The target was a DUF779 domain-containing protein from Curtobacterium.

Target sequence: MKSIEALRMPRPGERAIVDALADVAQGESTNALRQQAATMLVAANCGCGCGSFNVSLTEPVPAAAAEEVPTLVSSEPAIEVLPVFSPSGRLASVEVTYFLDEARGVPAPGSLMLGPSG

Starting antibody Fv, with heavy (HC) and light (LC) chains each numbered sequentially: VH: EVQLVESGGGLVQPGGSLRLSCAASGFTFSSYSMNWVRQAPGKGLEWVSYISSDGSTIYYADSVKGRFTISRDNAKNSLYLQMNSLRAEDTAVYYCARSPHIPPDKNTLGSLVYWGQGTLVTVSS VL: DIVMTQSPLSLPVTPGEPASISCRSSQSPPNYYDSRRFDWYLQKPGQSPQLLIYLVSNRLSGVPDRFSGSGSGTDFTLKISRVEAEDVGVYYCMQYISGTTFGQGTRLEIK

Predicted starting complex, target first:
């Protein structure tokens, strides 16, 4: 039987990554994601060591639009940090992808850059 | 150092079967999704199949559905491709390739970052 | 399925000159994040394919600055500002928005 995971406060690195995503967001999503970051709890980690985490928003907060929030990336190590939103515009997870190297948890925001717009 | 080594290729008649293996080392195999990609002689690349890190999600190219079965044994750091009902158009070099680290519940294929050297399958009378 | 169409299929180039390879997707991506699920691969003669550029424009570590990727929507381009002899091989674009499909390949050769 799988244990029920309790909600917890975000670790400093988890909060910092969402703040960094808000800093690069566009339009109304900048403010929306900042408000979501301020109230978020962490529901679960993937358990795989990548630093990805699920988010629970327990308070009313403005919606963000996924198309207004670009990803954060790094080239060394090759990483993408992807925000995933529910259909209602509430942050549901932050997914961290390590392309080349073994996963090393949540990257420091200072090591990341705005992902390309294409 | 990440290494992927394919084996099990060879000459087989149409309608026959082969099982390909890919031995992985230098990384935590059970944390990564894996792929098979093939290349017919003198032709381009064709993605064949995908399996998630825990084996719960599997995809096939339409050209191989029902004939090929991808599997993995995480305890043995091994990826497999069982190929049945082989046809001449299945003649190709078969590569295994590692996806980036992606959570197993995500339905997203990824970049193909590490590739093996390939193993040749020839289907001929 | 999404079809990736490369142009040209054969690209003879004089060393030191620029080269440009186009790739077009048969379908528009459904959102911004999926629009970036696009890579370039190089297969040098006698070798396995290797990732060159990921997420449209990010060079993998060790890839020279003369390579650049760009694109949006359905149209993507790989440019080499000054072709060198070591750049010979077949270049493939790949999408992983829906399934995984490669372009047909562009064979770059030195004239």
């Amino acid at each position: 039987m799988k244990s029920i995971e309790a909600l917890r406060m975000p670790r400093p690195g988890e909060r910092a990554i969402v703040d960094a995503l808000a800093d690069v967001a566009q339009g109304e999503s900048t403010n929306a994601l900042r408000q979501q970051a301020a109230t978020m709890l962490v529901a679960a980690n993937c358990g795989c060591g990548c630093g990805s985490f699920n988010v629970s928003l327990t308070e009313p907060v403005p919606a963000a639009a996924a198309e207004e929030v670009p990803t954060l990336v790094s080239s060394e190590p090759a990483i993408e940090v992807l925000p995933v939103f529910s259909p209602s515009g509430r942050l549901a997870s932050v997914e961290v992808t390590y392309f080349l190297d073994e996963a090393r948890g949540v990257p420091a925001p200072g090591s990341l850059m705005l992902g390309p717009s294409g | 150092e990440v290494q992927l080594v394919e084996s099990g290729g060879g000459l087989v008649q149409p309608g026959g079967s082969l099982r390909l293996s890919c031995a992985a080392s230098g990384f935590t195999f059970s944390s990564y999704s894996m792929n098979w990609v093939r290349q017919a002689p003198g032709k381009g690349l064709e993605w064949v199949s995908y399996i998630s890190s825990d084996g719960s999600t599997i995809y096939y190219a339409d050209s191989v559905k029902g004939r090929f079965t991808i599997s993995r044994d995480n305890a043995k750091n091994s990826l497999y491709l069982q190929m049945n009902s082989l046809r001449a158009e299945d003649t190709a070099v078969y590569y295994c390739a590692r996806s980036p680290h992606i959570p197993p519940d995500k339905n997203t294929l990824g970049s193909l970052v590490y590739w093996g050297q390939g193993t040749l399958v020839t289907v001929s009378s | 399925d999404i079809v990736m169409t490369q142009s040209p299929l054969s690209l003879p180039v004089t060393p030191g000159e620029p080269a440009s390879i186009s790739c077009r997707s048969s379908q528009s991506p459904p959102n911004y994040y999926d629009s970036r699920r696009f890579d370039w691969y190089l297969q040098k003669p006698g070798q396995s394919p290797q990732l060159l550029i990921y997420l449209v424009s990010n060079r993998l570590s060790g890839v020279p600055d003369r390579f650049s990727g760009s694109g949006s929507g359905t149209d993507f381009t790989l440019k080499i500002s000054r072709v060198e002899a070591e750049d010979v091989g077949v270049y493939y674009c790949m999408q992983y928005i829906s399934g995984t499909t490669f372009g047909q390949g562009t064979r770059l050769e030195i004239k």

All structures and binding outcomes described here came from computed predictions, not from measurements.

The first mutant, LC Y54I, was predicted to improve binding. This framework tyrosine had rested against target Ala78 and Phe99. The smaller isoleucine kept only the Phe99 contact, while nearby LC Asn58 gained a hydrogen bond to target Ser75. A compact hydrophobic side chain apparently sufficed beside Phe99 and may have let its neighbors settle differently. The mutant became the running best.

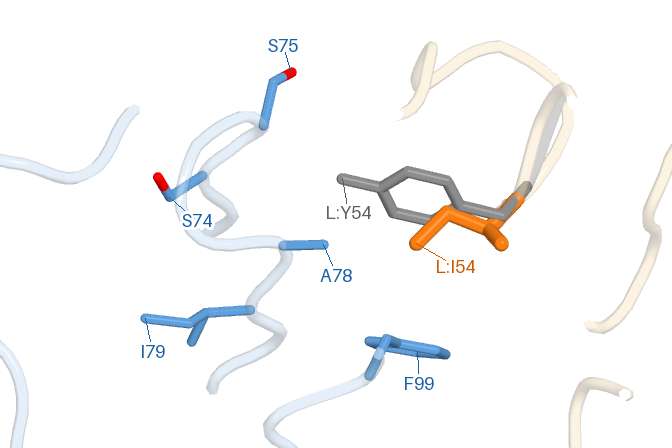
LC Y54I, with the old side chain in gray, the new one in orange, and target residues including Ser75, Ala78 and Phe99 in blue. Throughout, dashed lines are the polar contacts of just the one model drawn; the discussion ignores those that don't recur across predictions.

With HC P103N, predicted binding was improved. The proline, in CDR-H3, had made no consistent contact with the target. Asparagine lay against target Ser52 and hydrogen-bonded to target Glu95, a natural pairing of a donor with a carboxylate. This gain seemed to outweigh the loss of the bond between LC Asn58 and target Ser75, and the replacement was carried forward.

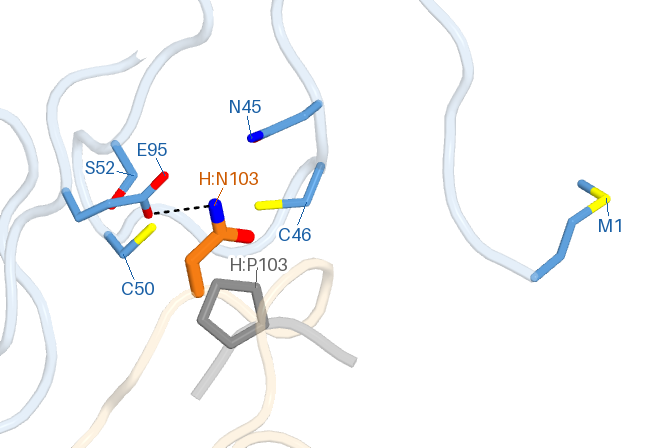
HC P103N beside target Cys46, Cys50, Ser52 and Glu95.

LC L55F was far inferior by the score and was discarded. Leucine in CDR-L2 had touched both Glu80 and Phe99 of the target, whereas phenylalanine touched only Glu80. The salt bridge from LC Arg37 to Glu80 also disappeared. Although both side chains are hydrophobic, the larger, rigid ring probably fitted this space poorly.

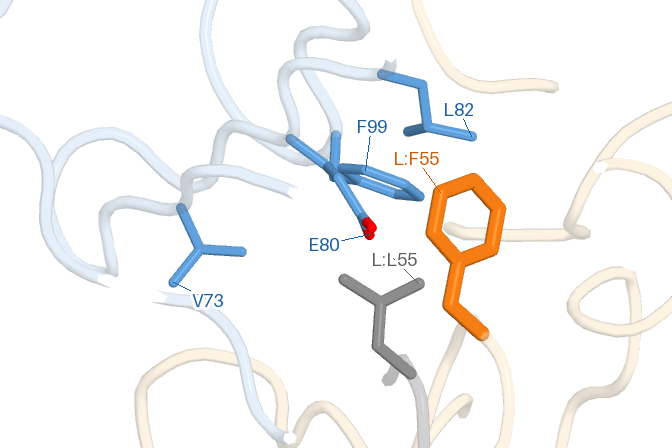
LC L55F among target Val73, Glu80, Leu82 and Phe99.

HC Y32F left predicted binding essentially unchanged. Removing the hydroxyl from this CDR-H1 residue exchanged a hydrogen bond to target Glu102 for simple packing against it. HC Thr28 gained a hydrogen bond to the same glutamate, which may have compensated. The running best kept its tyrosine.

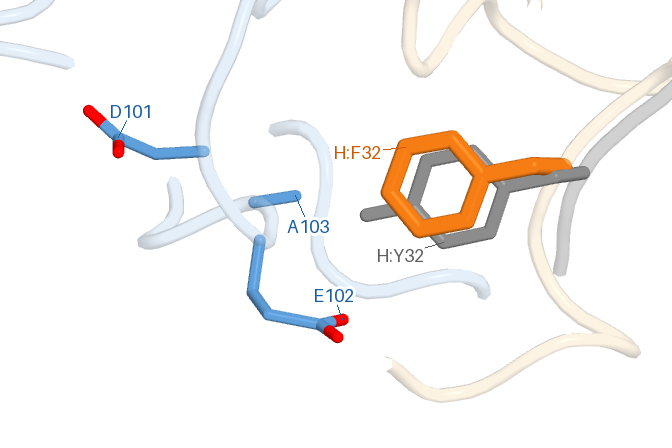
HC Y32F next to target Asp101, Glu102 and Ala103.

The double mutant LC N58K + LC Y96Q was expected to reduce affinity sharply. In CDR-L2, Asn58 had only grazed target Val73 and Pro116, and lysine made fuller contact with Val73. In CDR-L3, glutamine gave up the tyrosine's marginal contact with target Phe99. Hydrogen bonds from HC Tyr114 and LC Tyr33 to the target backbone were also lost. The penalty could not be assigned to either replacement alone, and neither was kept.

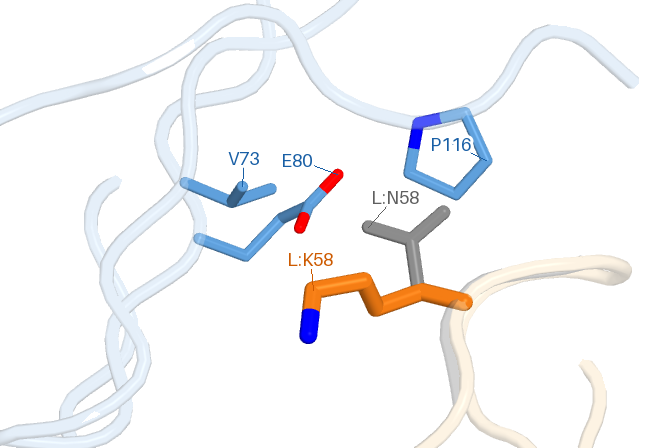
LC N58K near target Val73, Glu80 and Pro116, with the earlier binder superimposed on the new pose.

HC H101L was predicted to impair binding. Like histidine, leucine at this CDR-H3 position touched target Cys48 and Cys50 and formed a main-chain hydrogen bond with target Tyr98. It lost the contact with target Ala103, however, and HC Asn103 no longer met target Ser52. The flat, polar imidazole may have suited the site better than a branched aliphatic group, and histidine was retained.

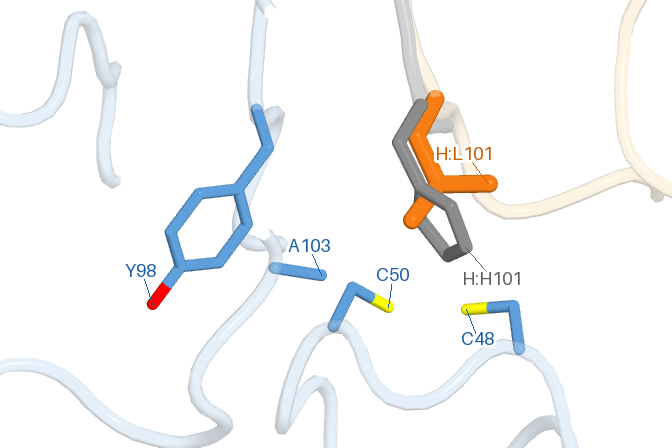
HC H101L with target Cys48, Cys50, Tyr98 and Ala103.

Predicted binding was greatly reduced by HC N103I. Isoleucine still reached target Ser52 and Glu95, but its side chain could not donate the hydrogen bond that asparagine had supplied to Glu95. Pressing a nonpolar group against a carboxylate probably carried a cost that the original proline, with no lasting contact, had avoided. Asparagine stayed.

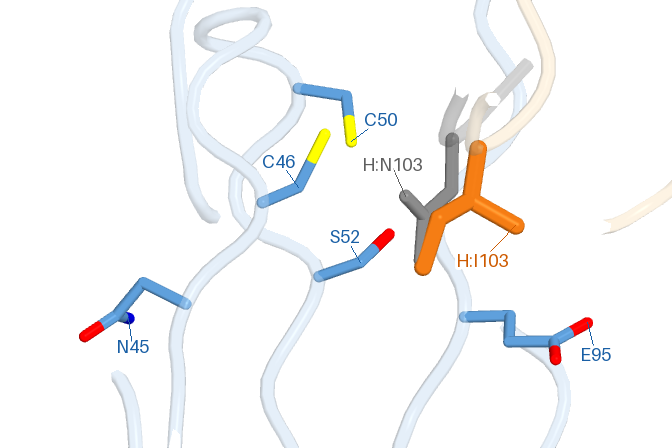
HC N103I beside target Cys46, Cys50, Ser52 and Glu95.

The mutant LC L60H was markedly inferior by the score and was set aside. Both side chains at this CDR-L2 position contacted target Leu100, but with histidine present, HC Tyr114 ceased to pack against that leucine, and LC Tyr33 lost its contacts with target Pro83. A polar ring was plausibly a poor partner in the hydrophobic cluster around Leu100.

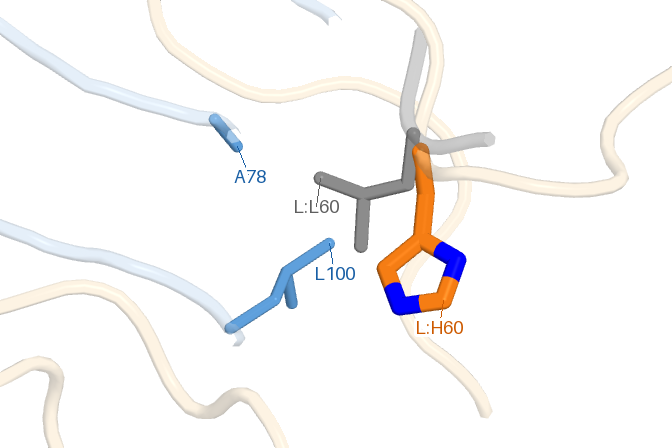
LC L60H near target Ala78 and Leu100.

HC P104L was expected to reduce affinity. The CDR-H3 proline had lain against target Cys46 and Cys48, and leucine kept only Cys48, although HC Asn103 picked up a contact with Cys46. Because proline restricts the backbone, it may also have helped to hold the loop in shape. The replacement was not adopted.

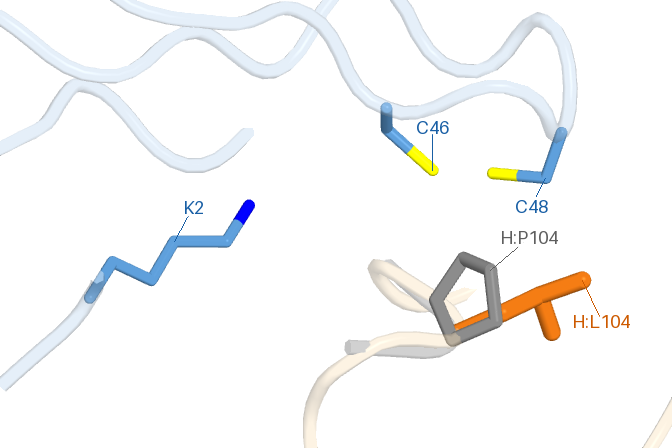
HC P104L alongside target Lys2, Cys46 and Cys48.

HC K106T was predicted to impair binding severely. The long CDR-H3 lysine had run alongside target Glu95 and formed a salt bridge with it, whereas the short, neutral threonine scarcely reached it. New contacts from HC His101 and HC Ile102 did not offset the loss, which suggested that reach and positive charge mattered here. Lysine remained in the running best.

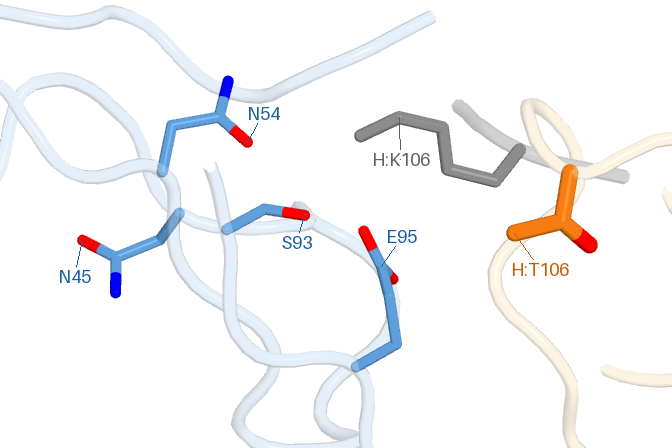
HC K106T with target Asn45, Asn54, Ser93 and Glu95.

LC S61T was about level with the running best by the score. Serine in CDR-L2 had only brushed target Glu76, and threonine formed a hydrogen bond to it, but LC Tyr33 lost its contacts with target Pro83. The gain and the loss may have cancelled, and serine was kept.

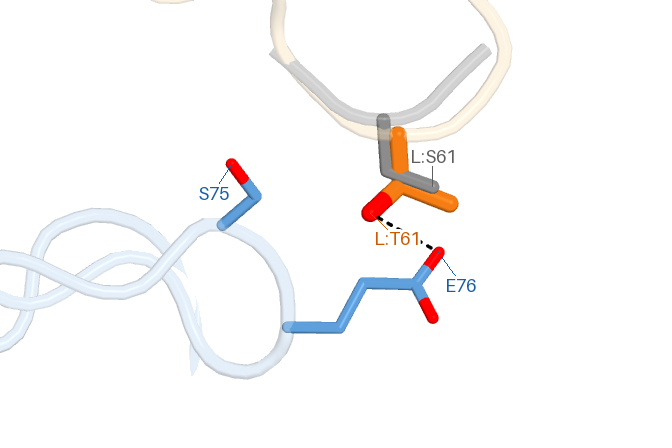
LC S61T next to target Ser75 and Glu76.

The combination HC Y32K + LC S35W was expected to enhance affinity. Lysine replaced the tyrosine's hydrogen bond to target Glu102 with a salt bridge. In CDR-L1, where serine had made no stable contact, tryptophan spread across target Pro116, Ser117 and Gly118. Among other adjustments, HC Thr28 and HC Arg98 gained hydrogen bonds to the target, while HC His101 lost touch with target Cys50. Charge pairing, the broad indole surface or both could have been responsible, since neither replacement was tested alone. Both entered the running best.

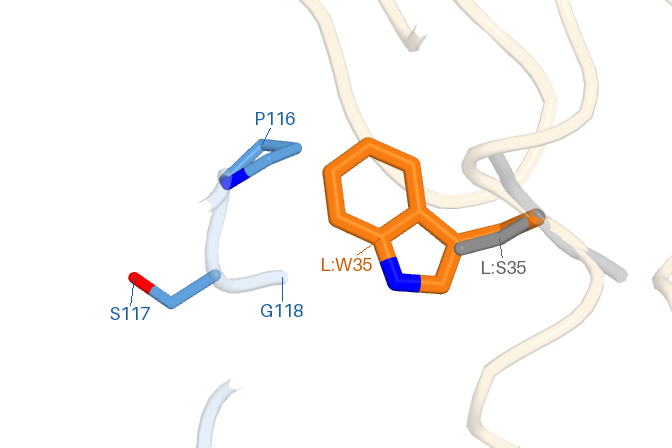
LC S35W beside target Pro116, Ser117 and Gly118.

LC R36Q was superior by the score and was carried forward. The CDR-L1 arginine had contacted target Thr71 and Pro116 and hydrogen-bonded to the Pro116 backbone. Glutamine kept only the packing against Pro116, while HC His101 regained target Cys50. The local contacts, which had diminished, did not explain the improvement.

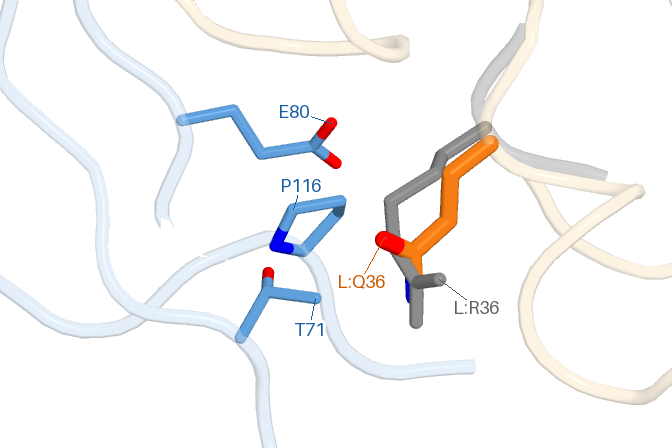
LC R36Q among target Thr71, Glu80 and Pro116.

With HC K32G, predicted binding was strongly reduced. Glycine, having no side chain, lost the salt bridge to target Glu102, and the antibody shifted on the target. HC Thr28 lost a hydrogen bond to Glu102, and HC Arg98 lost those to the backbone of target Phe99 and Leu100. New contacts from HC Pro100 and LC Trp35 did not compensate. Tyrosine, phenylalanine and lysine had all engaged Glu102, so a side chain able to reach it probably steadied this region. The mutant was discarded.

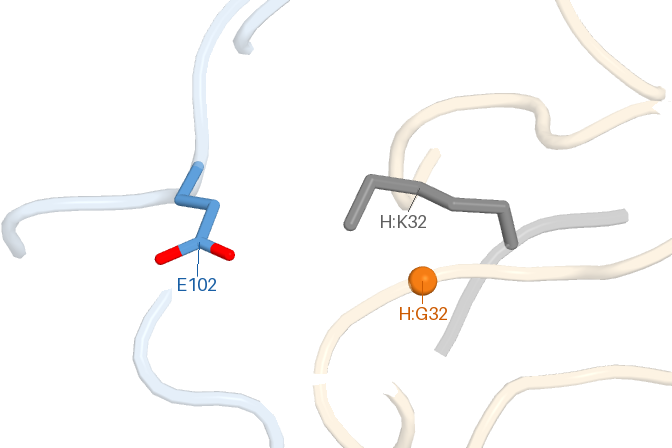
HC K32G near target Glu102.

The best design overall carried HC Y32K + HC P103N + LC S35W + LC R36Q + LC Y54I. It was far superior to the starting antibody by the score, and its interface was predicted with confidence.

Final sequence: VH: EVQLVESGGGLVQPGGSLRLSCAASGFTFSSKSMNWVRQAPGKGLEWVSYISSDGSTIYYADSVKGRFTISRDNAKNSLYLQMNSLRAEDTAVYYCARSPHINPDKNTLGSLVYWGQGTLVTVSS VL: DIVMTQSPLSLPVTPGEPASISCRSSQSPPNYYDWQRFDWYLQKPGQSPQLLIILVSNRLSGVPDRFSGSGSGTDFTLKISRVEAEDVGVYYCMQYISGTTFGQGTRLEIK

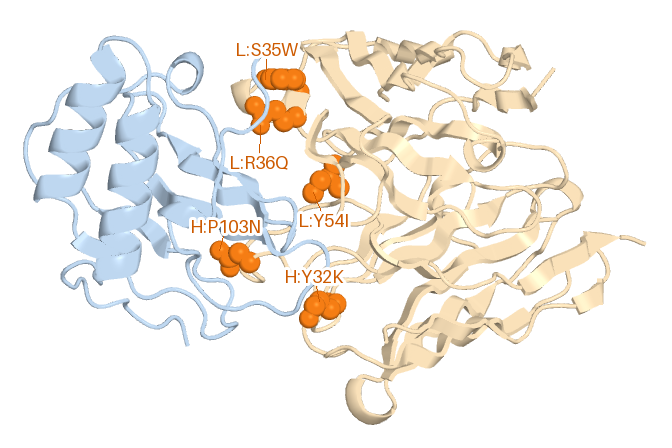
The whole final complex, with the target in pale blue, the antibody in pale orange, and side chains that differ from the start as orange spheres.

The predictions favored a binder that covered target Phe99 and Leu100 with aliphatic side chains, namely LC Ile54, Leu55 and Leu60, alongside the untested HC Pro100 and Val113. They also favored partners for the target's glutamates: a hydrogen-bond donor at HC 103 and a long side chain at HC 106 for Glu95, and a side chain at HC 32 large enough to reach Glu102. Lysine served at both HC 32 and HC 106, although only the former made a salt bridge in the final model, where LC Arg37 also paired with target Glu80. HC His101 and Pro104 were each preferred to leucine against the target's cysteine-rich loop. Near target Pro116, glutamine was preferred to arginine at LC 36, and tryptophan at LC 35 was favored as part of a pair of replacements.

The changes to avoid, by the same predictions, were a bulky ring at LC 55, a polar ring at LC 60, a branched hydrophobic residue at HC 103, a much shorter residue at HC 32 or HC 106, and the combination LC N58K + LC Y96Q.